Antibody variants against an AMMECR1 domain-containing protein

The binder covers a surface built from largely hydrophobic strands, the loops beside them and a helical stretch bearing both positive and negative charge. This surface belongs to an AMMECR1 domain-containing protein from Candidatus Marsarchaeota group 2. All structures and binding outcomes here are computed, not measured.

Target sequence: MGIELARYAKRKVASALGQRVDATPIIVEGRSVDGAFVTITIENNLRGCMGYVGVRQPLLKAVERAAMAAAFEDPRFPPLRSGELPLSVFEVTLLGPLRPLASRAPQELAASIQLGVHGLLVRRMGFSGLLLPQVAVEYGWGASEFLSQTCLKAGLPEDCWCQPDTEVYLFEGKWFSESG

Starting antibody Fv: VH: EVQLVESGGGLVQPGGSLRLSCAASGFTFRIYYMNWVRQAPGKGLEWVGEIETKYRGATTHYAESVKGRFTISRDDSKNSLYLQMNSLKTEDTAVYYCARIYRLGMGVWINSAEKEPWGQGTTVTVSS VL: DIVMTQTPLSLSVTPGQPASISCKSSQSLKNILGINWLNWVLQKPGQSPQRLIYEAKYRDSGVPDRFSGSGSGTDFTLKISRVEAEDVGVYYCMQGFSPPTFGQGTKLEIK

Backbone model:
């Protein structure tokens, strides 16, 4: 099921690059999600990672939009070229609802985070940053470091999550790679 | 430095056509929605239309007052936005601005603190 | 389309005195995170519009702290605590959903 979503994401990018693609239907029709991200890697290096969160939308639409953004609209990279597509690995992350953390002492905020389960969204004065759950595991971060790195992702000071007017949200994510 | 520069304005008779251009620099043009906004003499700002990114289909949306007569397009290789105006009416007389206005209340990953630049405007006069 | 209604449409203010401009939207501008997608835009005489306030309450860089925005949902206010001569122009509220729409504008003049 999840591998089929990752392959679906790759097929949409292939189609946008003008390639002939298999139109085999995917059987997740009628499902909705609170967000989706697509991560594209080439030789285990990031090639694109984009997505949308905070708006409930049909599953296949969310995955397609995230795939197109990751391939073509990530400002860190030029648009994906057709020659890169065979070398690429697509990963889909499906997001659950955003849950705000109430204003709490910093220790209580950190204690609320379950590493490997929760992703983070941090917002302050219109700056925002988001890190997916798997990132903390990949880097071996504890909860305080995960919060700090999410602030840095937003272009904020690494300790901004300690400030009472900083908005911190948790979300759960499940991810699926085309390569299993 | 982010810049938007409009050109192509002028005097045209009712029923005529005119094409406006907007040259963008200082940002990654291909990832942004782009907008046209106009201001008739002595009047307020009126949104004219927007165009989405190429990879979202370059889908366009228009104010009711210009639907069917105006066409927005973009050329990401030239960092350029265009407004083709056909069947012009005296009511279309205005200063036309190119603007990068986020449409997005969607997704919380958008940095709303990011600047929303406007061009200097180009004047279109539709008169007999 | 979301209709934006400003009041008043014109203000004459003695320098150093406060000014207040109201904006009402036909629909809530609050997203699911409670963020209000409402901007205030100033057009000074002979100039292009430029944003002053975003998310109803945050000043853009370079905007003096005498400007403040407030409100939520459908009712929003821009205040200038002490009007200065450089503040003359037309103030618009603008909603950031699709399609963007503007209030009628409020012309601020010095008397």
């Amino acid at each position: 099921m999840g591998i089929e979503l990752a392959r679906y994401a790759k097929r949409k990018v292939a189609s946008a690059l003008g390639q002939r693609v298999d139109a085999t239907p995917i059987i997740v029709e009628g499902r909705s999600v609170d967000g989706a991200f697509v991560t594209i890697t080439i030789e285990n290096n990031l090639r694109g990672c984009m997505g949308y969160v905070g708006v409930r939308q049909p599953l296949l639409k969310a995955v397609e939009r995230a795939a197109m953004a990751a391939a073509f609209e990530d400002p860190r990279f030029p648009p994906l070229r057709s020659g890169e597509l065979p070398l690429s690995v697509f990963e889909v992350t499906l997001l659950g609802p955003l849950r705000p953390l109430a204003s709490r002492a910093p220790q209580e905020l950190a204690a609320s985070i379950q590493l490997g389960v929760h992703g983070l969204l941090v917002r302050r004065m219109g700056f925002s940053g988001l890190l997916l759950p798997q990132v903390a595991v990949e880097y071996g971060w504890g909860a305080s470091e995960f919060l700090s790195q999410t602030c840095l992702k937003a272009g904020l000071p690494e300790d901004c999550w300690c400030q009472p007017d900083t908005e911190v949200y948790l979300f759960e994510g499940k991810w699926f790679s085309e390569s299993g | 430095e982010v810049q938007l520069v409009e050109s192509g304005g002028g005097l045209v008779q009712p029923g005529g056509s005119l094409r406006l251009s907007c040259a963008a620099s200082g940002f990654t043009f291909r990832i942004y929605y782009m907008n046209w906004v106009r201001q008739a003499p002595g009047k307020g700002l009126e949104w004219v239309g927007e165009i989405e990114t190429k990879y979202r289909g370059a889908t366009t949306h228009y104010a009711e007052s210009v639907k069917g007569r105006f066409t927005i397009s973009r050329d990401d290789s030239k960092n350029s936005l265009y407004l083709q105006m056909n069947s012009l009416k005296t009511e279309d007389t205005a200063v036309y601005y190119c603007a990068r206005i986020y449409r997005l209340g969607m997704g919380v990953w958008i940095n709303s603190a990011e600047k929303e630049p406007w061009g200097q405007g180009t004047t279109v006069t539709v008169s007999s | 389309d979301i209709v934006m209604t400003q009041t008043p449409l014109s203000l004459s203010v003695t320098p150093g005195q406060p000014a207040s401009i109201s904006c009402k939207s036909s629909q809530s501008l609050k997203n699911i995170l409670g963020i209000n997608w409402l901007n205030w835009v100033l057009q000074k005489p002979g100039q292009s519009p430029q944003r002053l306030i975003y998310e109803a309450k945050y000043r853009d860089s370079g905007v003096p702290d005498r400007f403040s925005g407030s409100g939520s949902g459908t009712d929003f206010t821009l205040k200038i605590s002490r009007v200065e001569a450089e503040d003359v122009g037309v103030y618009y509220c603008m909603q950031g959903f699709s399609p963007p729409t503007f209030g009628q504008g409020t012309k601020l003049e010095i008397k």

HC and LC mark the antibody's heavy and light chains, each numbered sequentially; residues without a chain label belong to the target. Each variant is compared with the baseline, the best design so far.

1. What happens when HC T53K and LC E55S are combined? HC Thr53 in CDR-H2 hydrogen-bonds to Glu73, and LC Glu55 in CDR-L2 forms a salt bridge with Arg123. Prediction: The variant is far less likely to bind, by the model. No reliable pose emerges. Losing either polar contact could be responsible.

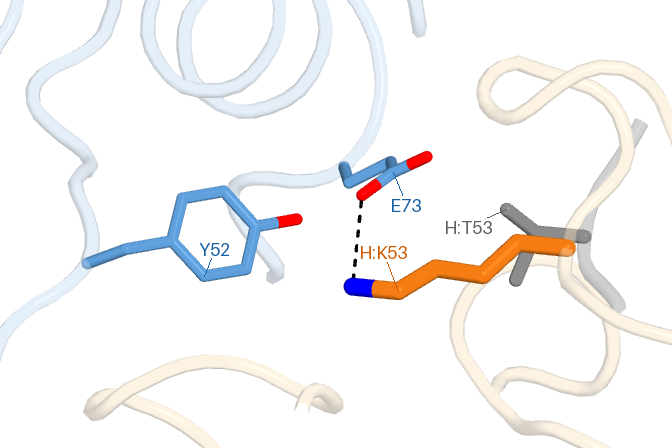
HC T53K near Tyr52 and Glu73, with the old side chain gray, the new one orange and target residues blue. Only one of the repeated predictions is pictured each time, with dashes for its possible hydrogen bonds; some don't hold up in repeat predictions, and the text doesn't count them.

2. How do HC R30Q and LC L33I fare together? HC Arg30 in CDR-H1 hydrogen-bonds to the backbone of Phe72 and Phe77 and touches Pro79; LC Leu33 in CDR-L1 rests against Leu98 and Tyr169. Prediction: The pair is expected to hurt. Glutamine keeps only Pro79, while isoleucine touches Leu98 and makes a backbone hydrogen bond to Tyr169. The lost arginine bonds are a plausible cause, though neither mutation is isolated.

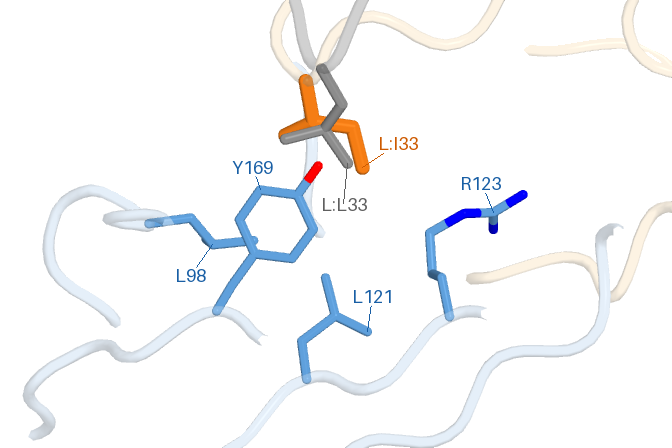
LC L33I among Leu98, Leu121, Arg123 and Tyr169.

3. What does LC I32L do in CDR-L1, where isoleucine touches Gly54? Prediction: Modelled binding is about the same. Leucine also reaches Val55, but the added loop contact apparently counts for little, and the baseline stays.

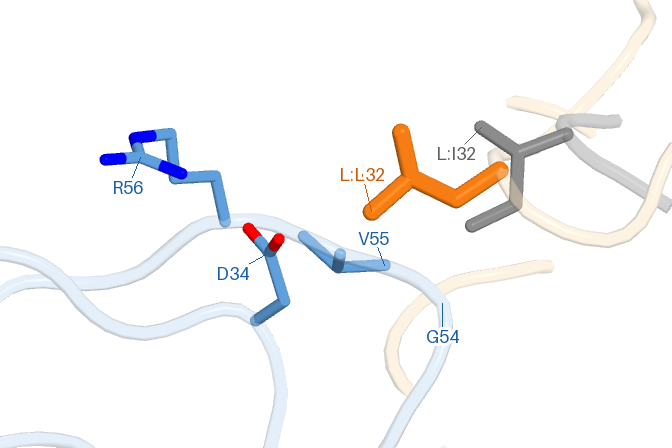
LC I32L near Asp34, Gly54, Val55 and Arg56.

4. What follows from HC T53Y, which replaces the threonine bonded to Glu73? Prediction: The mutation is computed to be strongly unfavorable. The model again cannot place the antibody reliably. Tyrosine and lysine are both much larger than threonine, suggesting limited room against this helix.

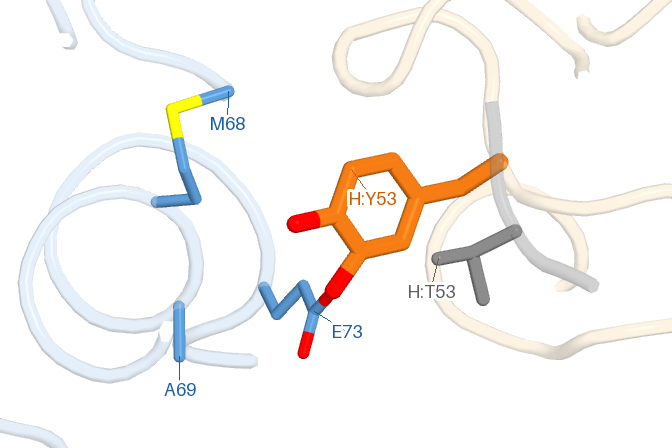
HC T53Y beside Met68, Ala69 and Glu73.

5. How does HC A113G affect CDR-H3, where alanine leans on Phe127? Prediction: The modelled interface improves. Glycine forms a backbone-to-backbone hydrogen bond with Gly126, perhaps because its flexibility lets the two loops align. The mutation joins the baseline.

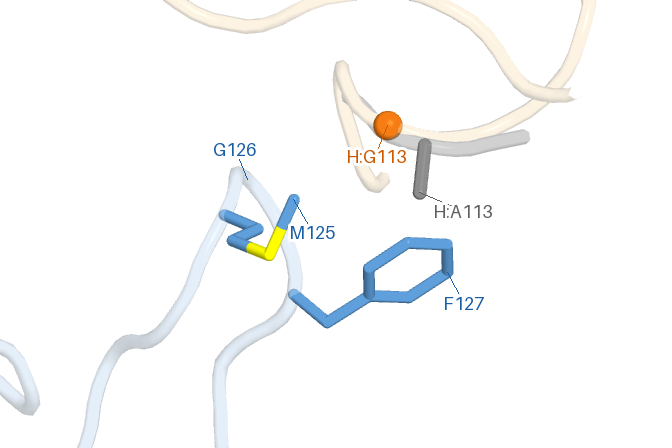
HC A113G beside Met125, Gly126 and Phe127.

6. What is the effect of LC Y58S, at a CDR-L2 tyrosine lying against Met125? Prediction: It is predicted to weaken binding. Serine makes no lasting target contact, probably because it is too short to replace the ring's broad contact with methionine.

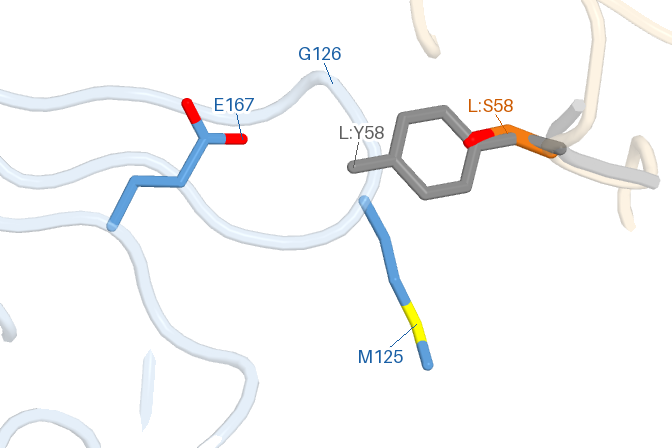
LC Y58S near Met125, Gly126 and Glu167.

7. How does LC I32L, at the Gly54 contact, behave with HC Gly113 in place? Prediction: Computed binding is essentially unchanged. Leucine again adds Val55, so this site seems to accept either isomer. The mutation is not kept.

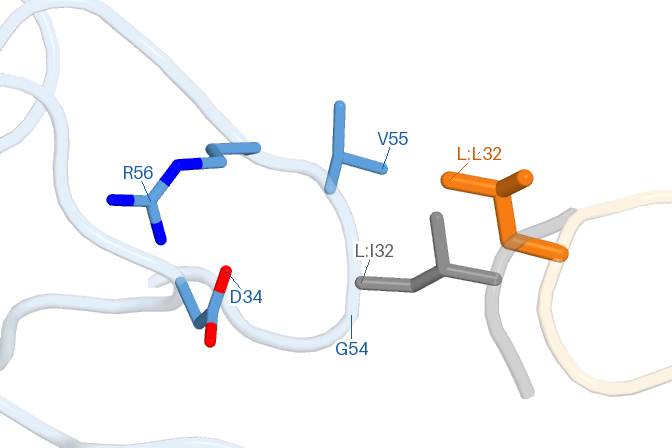
LC I32L with Asp34, Gly54, Val55 and Arg56.

8. What comes of HC W109L, at a CDR-H3 tryptophan that touches Met50 in the baseline? Prediction: The variant is about as likely to bind, by the model. Leucine contacts Phe37, Val53 and Leu130 instead, apparently trading one hydrophobic patch on the strands for another. Tryptophan stays.

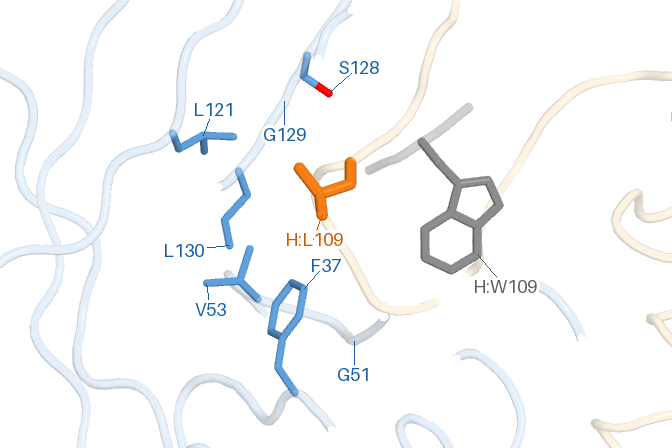
HC W109L near Phe37, Val53 and Leu130, with the old binder overlaid on the new pose.

9. How does the interface respond to LC L33D? The leucine now touches Gly54, Leu98 and Tyr169 and makes a backbone hydrogen bond to Tyr169. Prediction: The modelled interface deteriorates. Aspartate only grazes Gly54 and Val55. A carboxylate is costly to remove from water and probably suits this nonpolar patch poorly.

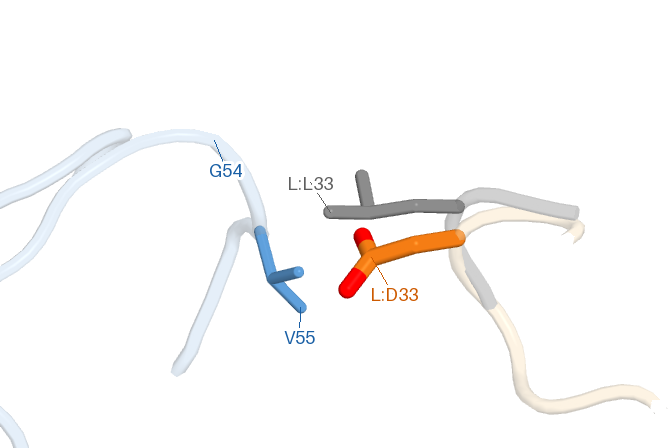
LC L33D near Gly54 and Val55, with the old binder overlaid on the new pose.

10. What does HC R56Q change in CDR-H2, where the arginine sits against Arg65? Prediction: It is predicted to strengthen binding. Glutamine still touches Arg65 and hydrogen-bonds to its backbone and to Tyr52, while the HC Gly105 backbone gains a bond to Arg65. Replacing repulsion between positive charges with hydrogen bonds is the likely benefit. The mutation is carried forward.

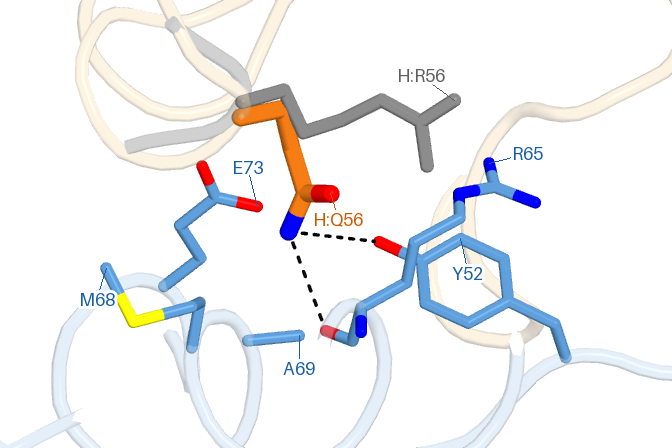
HC R56Q among Tyr52, Arg65, Met68, Ala69 and Glu73.

11. What results from HC R30G with LC I35M? HC Arg30 holds the backbone of Phe72 and Phe77, and LC Ile35 in CDR-L1 touches Arg123. Prediction: The combination is computed to be unfavorable. Methionine keeps the Arg123 contact, but glycine merely brushes Glu73, and new polar contacts elsewhere to Arg65 and Glu73 do not compensate. As in variant 2, losing the arginine is the likelier cause, though unproven.

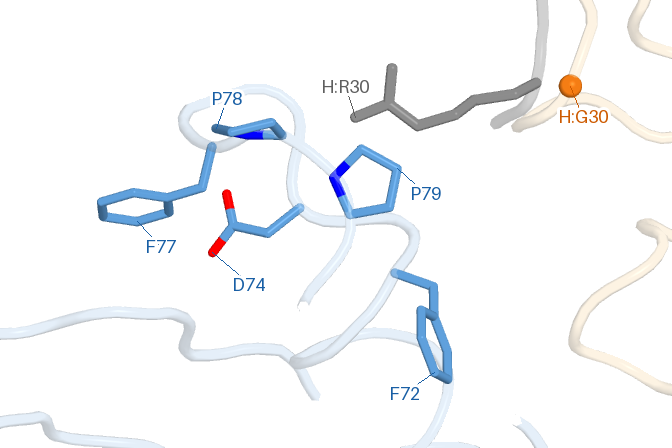
HC R30G near Phe72, Asp74, Phe77, Pro78 and Pro79.

12. How do HC Q56S and HC G113A act together? The glutamine bonds to Tyr52 and Arg65, and the glycine to Gly126. Prediction: They are expected to hurt substantially. Serine scarcely reaches Arg65 and Glu73, while alanine touches Gly126 and Phe127 without the backbone bond. Losing hydrogen bonds in both loops may explain the size of the drop.

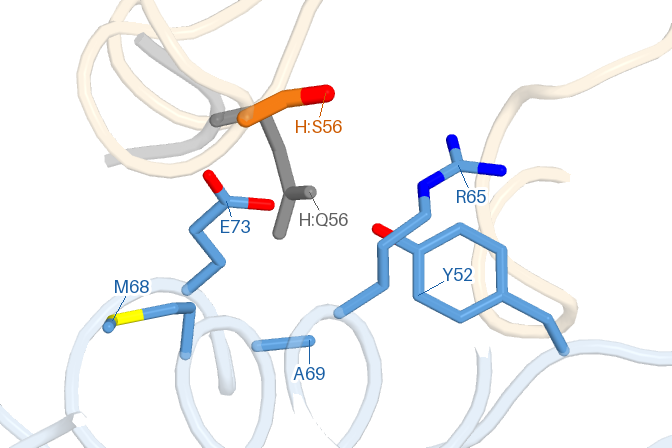
HC Q56S near Tyr52, Arg65 and Glu73.

13. What does HC Q56S do alone, at the same contact with Tyr52 and Arg65? Prediction: Binding is predicted to weaken, though less than with the pair. Serine only skims Glu73 and seems too short to make glutamine's bonds. The comparison implies that HC G113A adds its own penalty in variant 12.

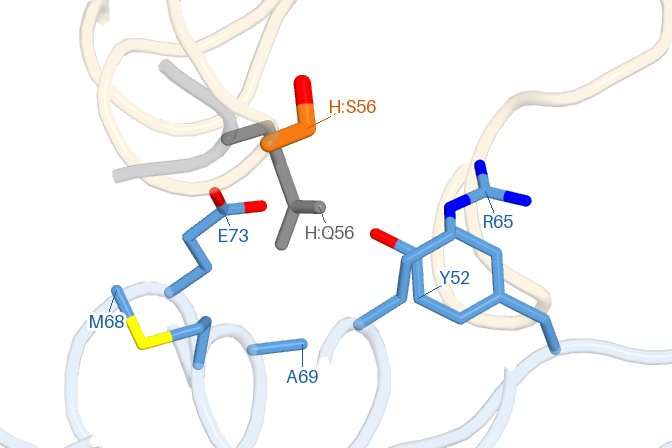
HC Q56S with Tyr52, Arg65, Met68, Ala69 and Glu73.

14. What happens when LC I32L is paired with LC G96T? LC Ile32 now touches Asp34 and Gly54, while LC Gly96 in CDR-L3 has no persistent target contact. Prediction: The pair is expected to help, and both mutations are kept. Leucine lies along Gly54, Val55 and Arg56, with a backbone-to-backbone bond to Gly54; threonine stays off the target. LC I32L alone is neutral on earlier baselines, so threonine may act indirectly, but the contacts do not settle which mutation matters.

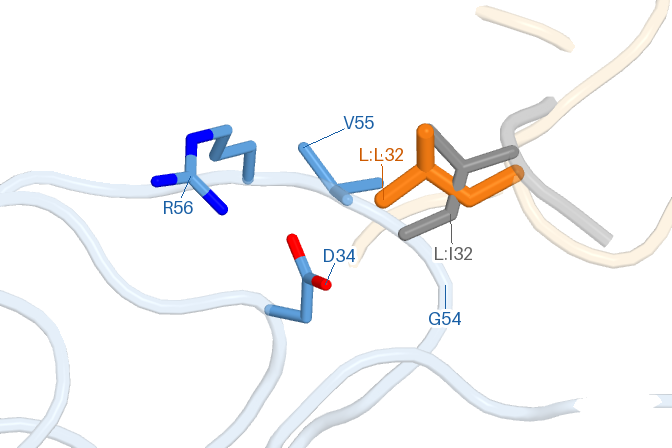
LC I32L beside Asp34, Gly54, Val55 and Arg56.

Variant 14 is the best design overall, carrying HC R56Q, HC A113G, LC I32L and LC G96T. By the model, it is far more likely to bind than the start, and its interface is predicted with confidence.

Final sequence: VH: EVQLVESGGGLVQPGGSLRLSCAASGFTFRIYYMNWVRQAPGKGLEWVGEIETKYQGATTHYAESVKGRFTISRDDSKNSLYLQMNSLKTEDTAVYYCARIYRLGMGVWINSGEKEPWGQGTTVTVSS VL: DIVMTQTPLSLSVTPGQPASISCKSSQSLKNLLGINWLNWVLQKPGQSPQRLIYEAKYRDSGVPDRFSGSGSGTDFTLKISRVEAEDVGVYYCMQTFSPPTFGQGTKLEIK

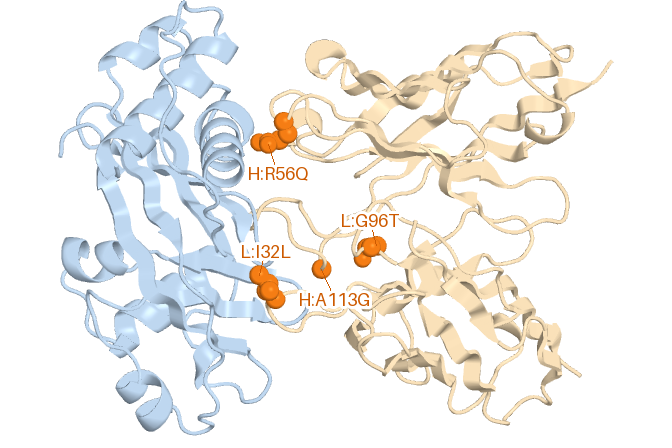
The whole final complex, with the target pale blue, the binder pale orange and side chains that differ from the start as orange spheres.

Along the target's helical stretch, the predictions favor polar side chains of suitable length: HC Arg30 reaching the backbone of Phe72 and Phe77, compact HC Thr53 at Glu73, and neutral HC Gln56 bridging Tyr52 and Arg65. At the Gly126 loop, they favor glycine at HC 113 for backbone pairing and an aromatic ring at LC 58 against Met125.

Over the strands, they favor hydrophobic residues: leucine at LC 33, and either tryptophan or leucine at HC 109. LC Leu32 is favored in combination with LC Thr96. The salt bridge from LC Glu55 to Arg123 seems worth keeping, although it is never tested alone. The predictions argue against bulk at HC 53, positive charge or a very short side chain at HC 56, negative charge at LC 33, and trimming LC Tyr58 or, less certainly, HC Arg30.